Changing a minibinder against a C39 family peptidase

The target is a C39 family peptidase from the Patescibacteria group, possibly a single domain of the protein.

Target sequence: MAIDLNPFRQSSGLCGPASLKILLDHYGRSFTEDELVAMCDATAERGTDHADMLKAVENIGGTPEAKDGATVDDLREAIRHGLPVVVGWYSTYSEPGDHFSVVYDIDEDTISLMDPERDEGSVTMPIEEFKKAWYDFDGPEDVRVDRWMMTVPAFATTNL

Starting minibinder: MPERREMTLEEALRWARERGFERLARRIDRLMRMLGPEEVVVEVEDDRLVGYRDANGRGVVRSR

All structures and all shifts in binding described here are computed, and no measurement has confirmed them.

We begin with R48E, which is predicted to be damaging. Arg48, on the binder's third strand, lies against the target's Tyr90 and Thr92. Glutamate is shorter and oppositely charged, and may suit that surface less well, though the variant has no reliable pose to check. The starting sequence remains our working design.

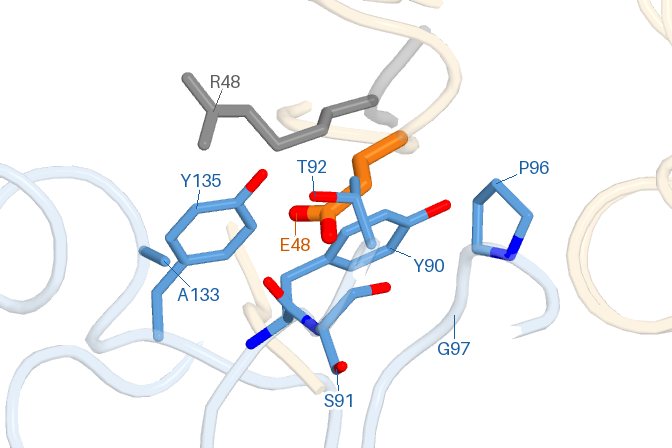
R48E, overlaid on the earlier pose near Tyr90 and Thr92, with the old side chain gray, the new one orange and target residues blue. Throughout, dashed lines are the polar contacts of just the one model drawn; the text counts only contacts that most of the models share.

With E22D and R64I together, predicted binding is essentially unchanged. Glu22, in the binder's second helix, makes a backbone hydrogen bond to the target's Glu95, while Arg64, at the end of the tail, only grazes the target's Arg144. Neither side chain seems to contribute much here, but the variant's placement is uncertain. We keep neither change.

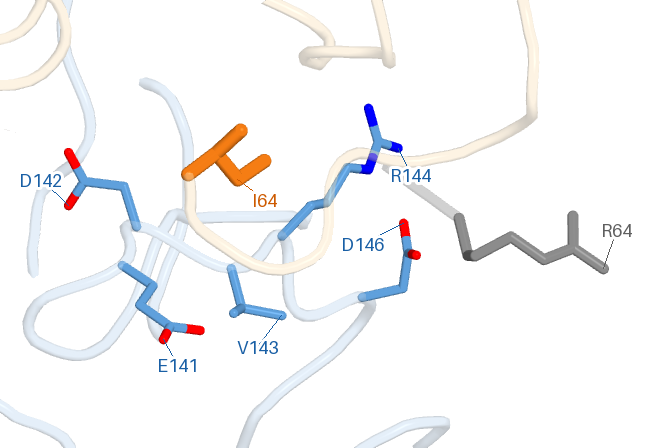
R64I on the earlier pose, near the target's Asp142, Arg144 and Asp146.

Pairing E22R with L49V reduces predicted binding. Leu49, on the binder's third strand, forms backbone hydrogen bonds to the target's Tyr90 and Tyr135 and nestles against Tyr90 and Phe137. Valine may fall short of those rings, but without a dependable pose we cannot separate that from the charge reversal at position 22.

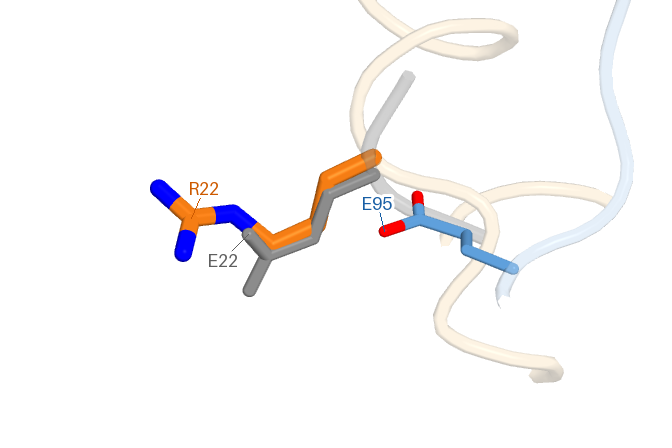
E22R on the earlier pose, beside the target's Glu95.

The combination R30N, Y52N and R62W is predicted to be damaging. The binder's Arg30 reaches from the second helix to the target's Pro140 backbone and forms a salt bridge with Asp142. Its Tyr52, on the third strand, rests on the target's Phe137 and Asp142, while Arg62 in the tail has no lasting contact. The asparagines remove a charge and a ring, either of which could matter; the new pose is unresolved.

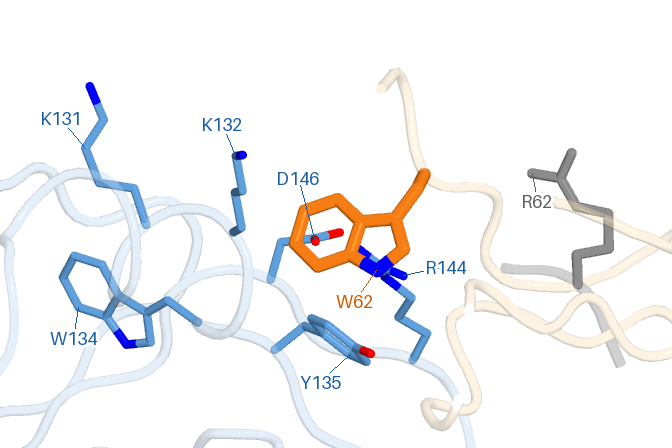
R62W on the earlier pose, near the target's Tyr135, Arg144 and Asp146.

Next come R23Y, R27Y, L49W and S63Y, and predicted binding falls. In the binder's second helix, Arg23 pairs with the target's Glu117, and Arg27 with Asp98 and Asp142. Tyrosine cannot form those salt bridges, and tryptophan may crowd the space around Leu49. Ser63, in the tail, has no stable contact to lose. No trustworthy pose emerges, and no single change can be blamed.

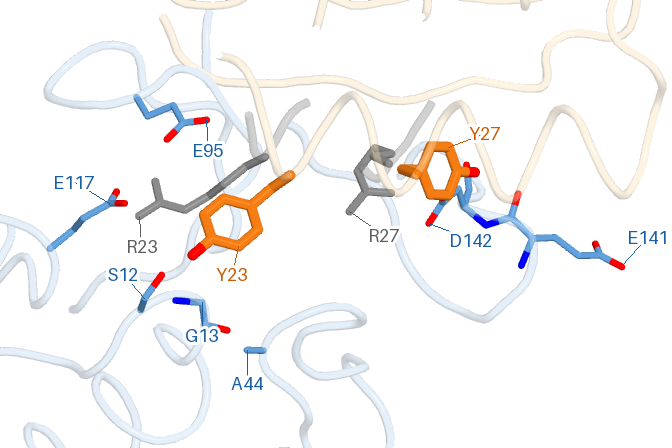
R23Y and R27Y on the earlier pose, with the target's Glu95, Glu117 and Asp142.

Y52N with R62E also lowers predicted binding and leaves the pose in doubt. The binder again gives up the ring that covers the target's Phe137 and Asp142, and now adds a negative charge facing a largely acidic partner. Both are plausible costs.

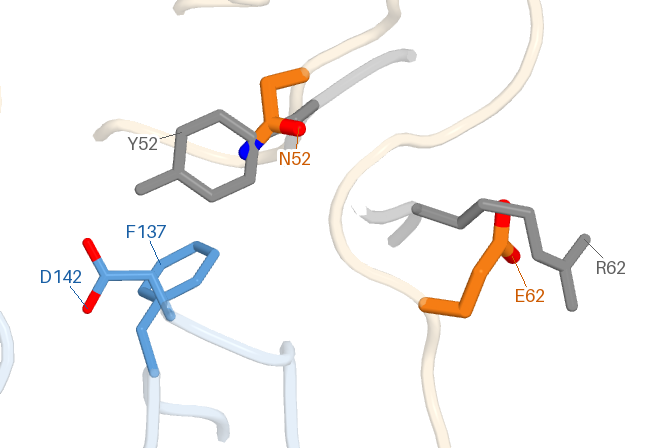
R62E and Y52N, with the target's Phe137 and Asp142.

Together, F21P, L24Q, R48S and G51E are predicted to be damaging. The binder's Phe21, just before the second helix, sits on the target's Pro96, and its Arg48 on Tyr90 and Thr92. Its Leu24 and Gly51 only brush the target. Smaller side chains at 21 and 48 probably cover less surface, though the variant cannot be placed with confidence.

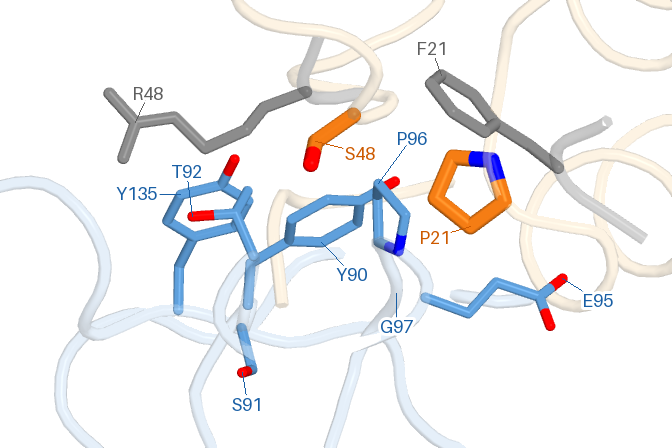
R48S and F21P on the earlier pose, near the target's Tyr90, Thr92 and Pro96.

Predicted binding is reduced by F21L, R27K and S63L, again without a firm pose. Leucine lacks the flat ring that the binder lays on the target's Pro96. Lysine keeps the charge of Arg27 but not its forked tip, which may help it span the target's Asp98 and Asp142. So far, no change has been carried forward.

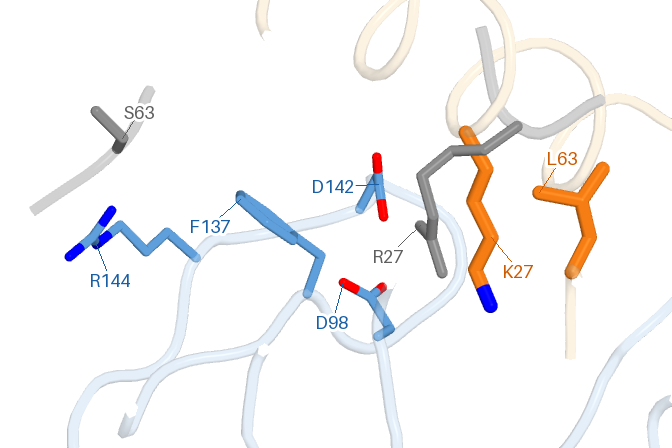
R27K and S63L, with the target's Asp98, Asp142 and Arg144.

With R23Y and V50L, predicted binding is greatly improved. The binder's Tyr23 gives up the salt bridge to the target's Glu117, but retains the backbone bond to Glu95, lies against Gly97 and hydrogen-bonds to Asp98. Glycine leaves an open surface that can suit a ring. Leu50, on the binder's third strand, keeps valine's backbone bond to the target's Arg144. Elsewhere, the binder's Asp47 gains a backbone bond to the target's Tyr90, and its Arg64 reaches the target's His50. The two changes share the credit, and this becomes the working design.

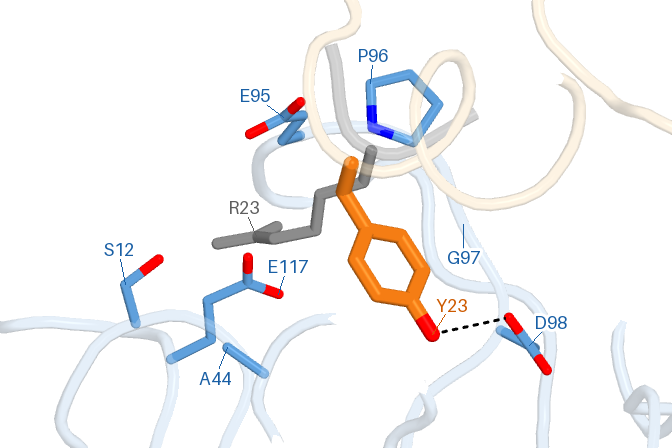
R23Y, with the target's Glu95, Gly97, Asp98 and Glu117.

L24V on its own is predicted to be advantageous. Like leucine, valine at this second-helix position makes only glancing contact with the target's Tyr90, Pro96 and Gly97. The differences lie elsewhere: the binder's Tyr52 gains a hydrogen bond to the target's Asp142, and its Arg62 a salt bridge to Glu141, while the new bonds from its Tyr23 and Asp47 disappear. The smaller residue may let the binder settle differently. We carry it forward.

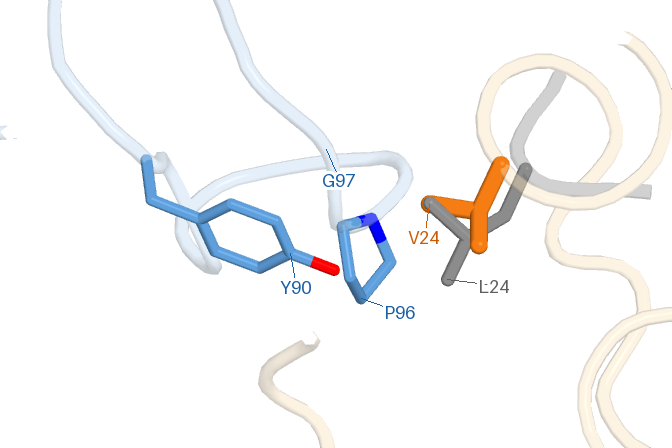
L24V, beside the target's Tyr90, Pro96 and Gly97.

R30E with S63Q sharply reduces predicted binding, and no credible pose remains. Glutamate replaces the binder's Arg30, which holds the target's Pro140 and Asp142, so attraction to that acidic loop probably becomes repulsion. Glutamine may also fit poorly where the binder's Ser63 now touches the target's Arg144.

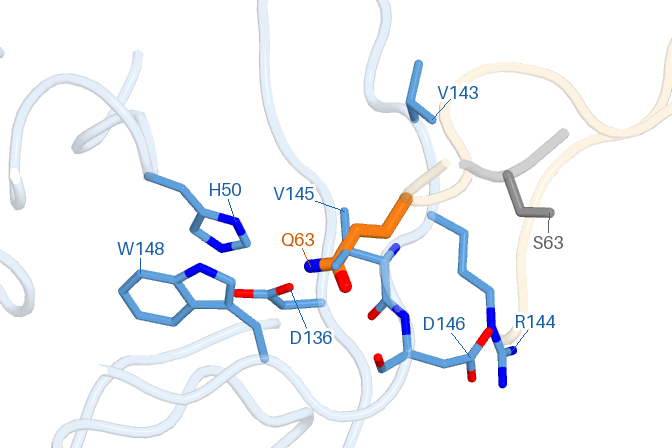
S63Q on the earlier pose, near the target's Arg144, Val145 and Asp146.

The trio R17E, E22W and Y23K improves predicted binding. Position 17, in the binder's first helix, stays clear of the target. Trp22 removes a negative charge beside the target's Glu95 and lies against that residue, keeping the backbone bond. Lys23 restores the salt bridge to the target's Glu117, hydrogen-bonds to the Glu95 backbone and packs along Glu95 and Gly97. Better charge matching is a likely explanation, though no change is isolated. All three enter the working design.

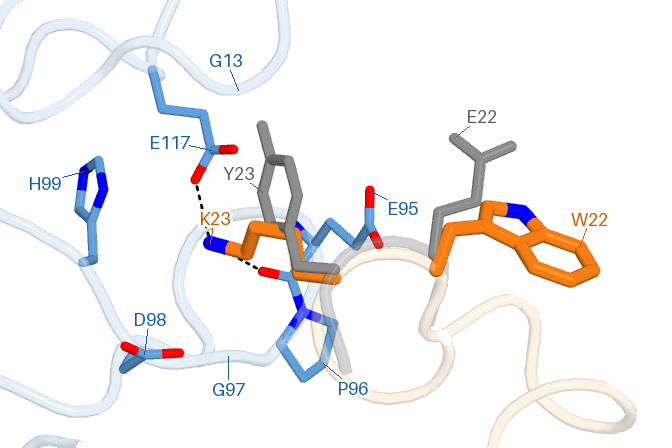
Y23K and E22W, with the target's Glu95, Gly97 and Glu117.

R27Y plus R30N is predicted to be severely damaging. These two binder arginines supply salt bridges to the target's Asp98 and Asp142, and hydrogen bonds to the backbone of Phe137 and Pro140. Neutral replacements cannot balance those acids, which may be why the variant finds no convincing pose.

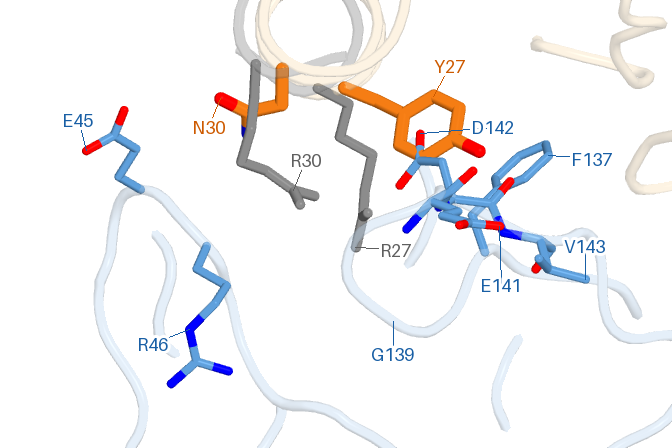
R27Y and R30N on the earlier pose, near the target's Phe137, Glu141 and Asp142.

Predicted binding drops steeply with M34E, D47G and R62I. The binder's Met34, in the second helix, covers the target's Pro140; its loop residue Asp47 again bonds through the backbone to the target's Tyr90; and its Arg62 holds the target's Glu141 and Arg144. A new acid by an acidic loop, a floppier backbone and a lost salt bridge could each contribute. The pose is too uncertain to tell.

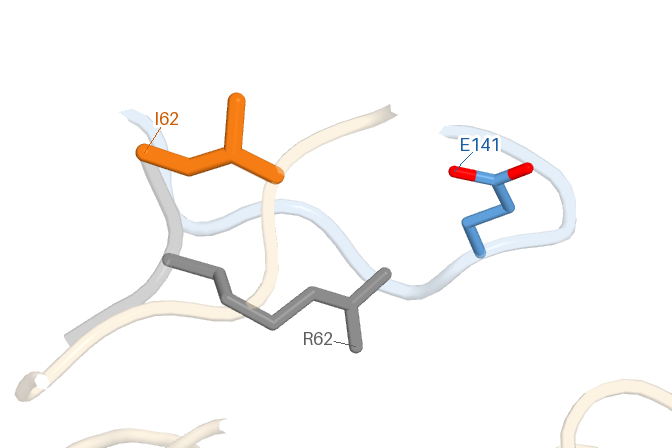
R62I on the earlier pose, with the target's Glu141.

Taken together, I28V, V42A, V61I and S63T are predicted to be advantageous. Positions 28 and 42, in the binder's second helix and second strand, stay off the interface. In the tail, Ile61 and Thr63 lean on the target's Arg144 as their predecessors did, each with an extra carbon. The binder's Tyr52 actually loses its packing on the target's Phe137 and its hydrogen bond to Asp142, so the contacts do not explain the gain. We keep all four.

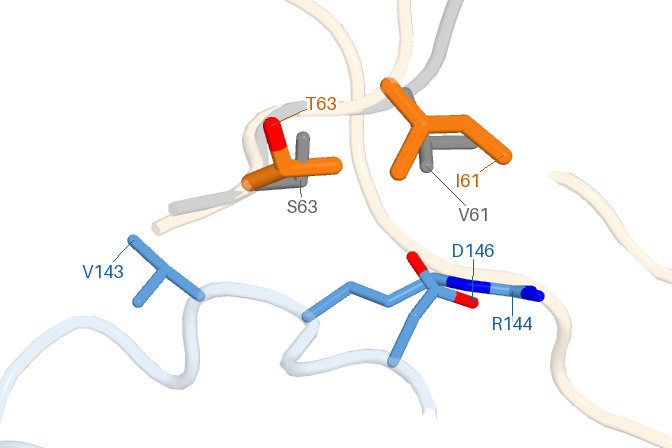
S63T and V61I, with the target's Val143, Arg144 and Asp146.

F21V, L35A, G51Y and Y52K bring a large reduction in predicted binding, with no secure pose. The binder loses the rings resting on the target's Pro96 and Asp142, and shortens Leu35, which reaches from the second helix to the target's Glu141. Tyrosine at 51 also adds bulk near the target's Phe137. Lost packing and crowding are both possible causes.

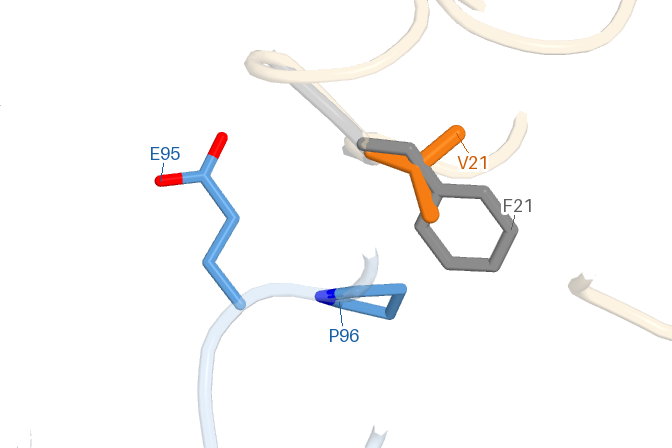
F21V, beside the target's Glu95 and Pro96.

R62V alone is predicted to be strongly damaging. The binder's Arg62 forms a salt bridge with the target's Glu141 and pairs backbone to backbone with Arg144. Valine loses both and merely skims the target's Val143 and Arg144. The binder's Tyr52 recovers its earlier contacts, but that does not compensate. The arginine seems to hold the tail in place.

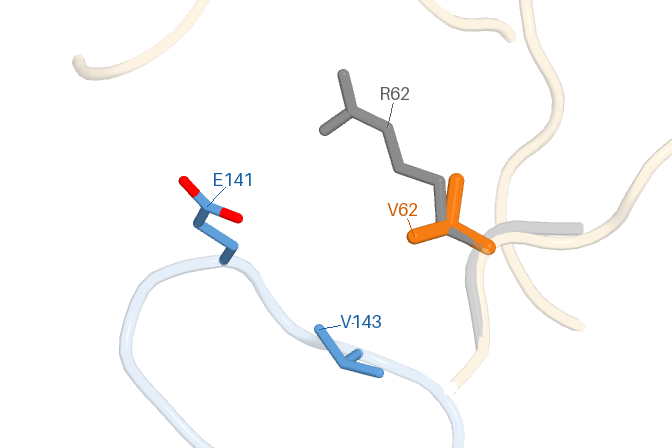
R62V, with the target's Glu141 and Val143.

With R64F, predicted binding is much reduced. By now the binder's Arg64 forms salt bridges with the target's Asp68 and Asp138, hydrogen-bonds to His50, pairs with the Arg144 backbone and lies on Val145. Phenylalanine makes no persistent contact, and the binder's Ile61 and Arg62 let go too, suggesting that the tail peels away. Replacing Arg64 was tolerated in the starting design, where it hardly met the target, so a residue's importance can depend on the design around it.

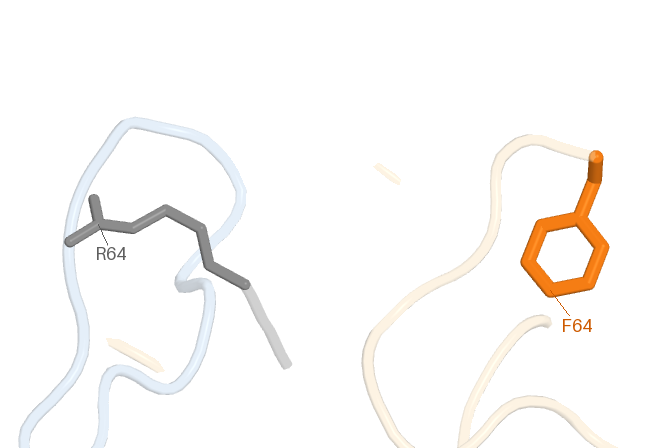
R64F, with the old binder laid onto the new pose and no target residue close enough to draw.

R48V is predicted to be tolerated, with binding about unchanged. Valine still packs against the target's Tyr90, although the hydrogen bonds to it from the binder's Arg48 and Asp47 are lost. Positive charge therefore seems dispensable here, and the earlier R48E result may reflect a poor fit for an acid. The working design keeps its arginine.

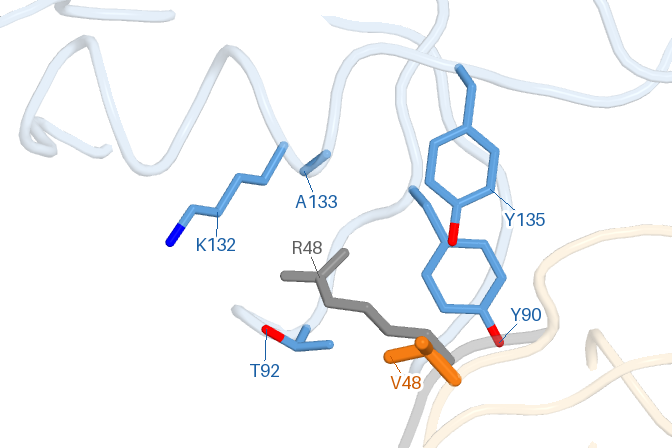
R48V, near the target's Tyr90, Thr92 and Tyr135.

The best design overall carries R17E, E22W, R23K, L24V, I28V, V42A, V50L, V61I and S63T. Its interface is modelled with confidence, and its predicted binding is greatly improved over the start.

Final minibinder: MPERREMTLEEALRWAEERGFWKVARRVDRLMRMLGPEEVVAEVEDDRLLGYRDANGRGVIRTR

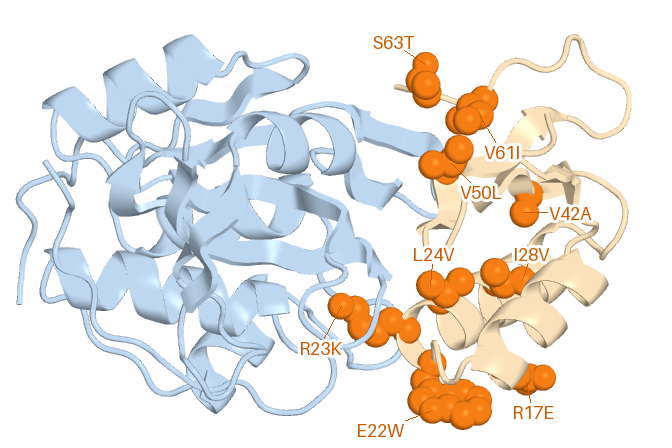
The final complex, with the target pale blue, the binder pale orange and side chains that differ from the start as orange spheres.

So what does this target want? The predictions favor positive side chains facing its acidic patches. The clearest evidence is in the binder's tail, where Arg62 meets the target's Glu141 and Arg64 meets Asp68 and Asp138, both also pairing with the Arg144 backbone. In the binder's second helix, they favor Arg27 and Arg30 against the target's Asp98 and Asp142, and Lys23 toward Glu117, though those positions were only changed in combinations.

Around these charges, the favored design lays the binder's Phe21 on the target's Pro96, Trp22 on Glu95, Met34 on Pro140 and Tyr52 on Asp142. Its Leu49 sits against the target's Tyr90 and Phe137, and its third strand is held by backbone hydrogen bonds. Valine is preferred to leucine at binder position 24, and either arginine or valine serves at 48. The predictions argue against hydrophobic replacements for the anchored tail arginines and against glutamate at 48, and, less directly, against new acids facing the target's Pro140 to Asp142 loop or removal of the binder's rings at 21 and 52.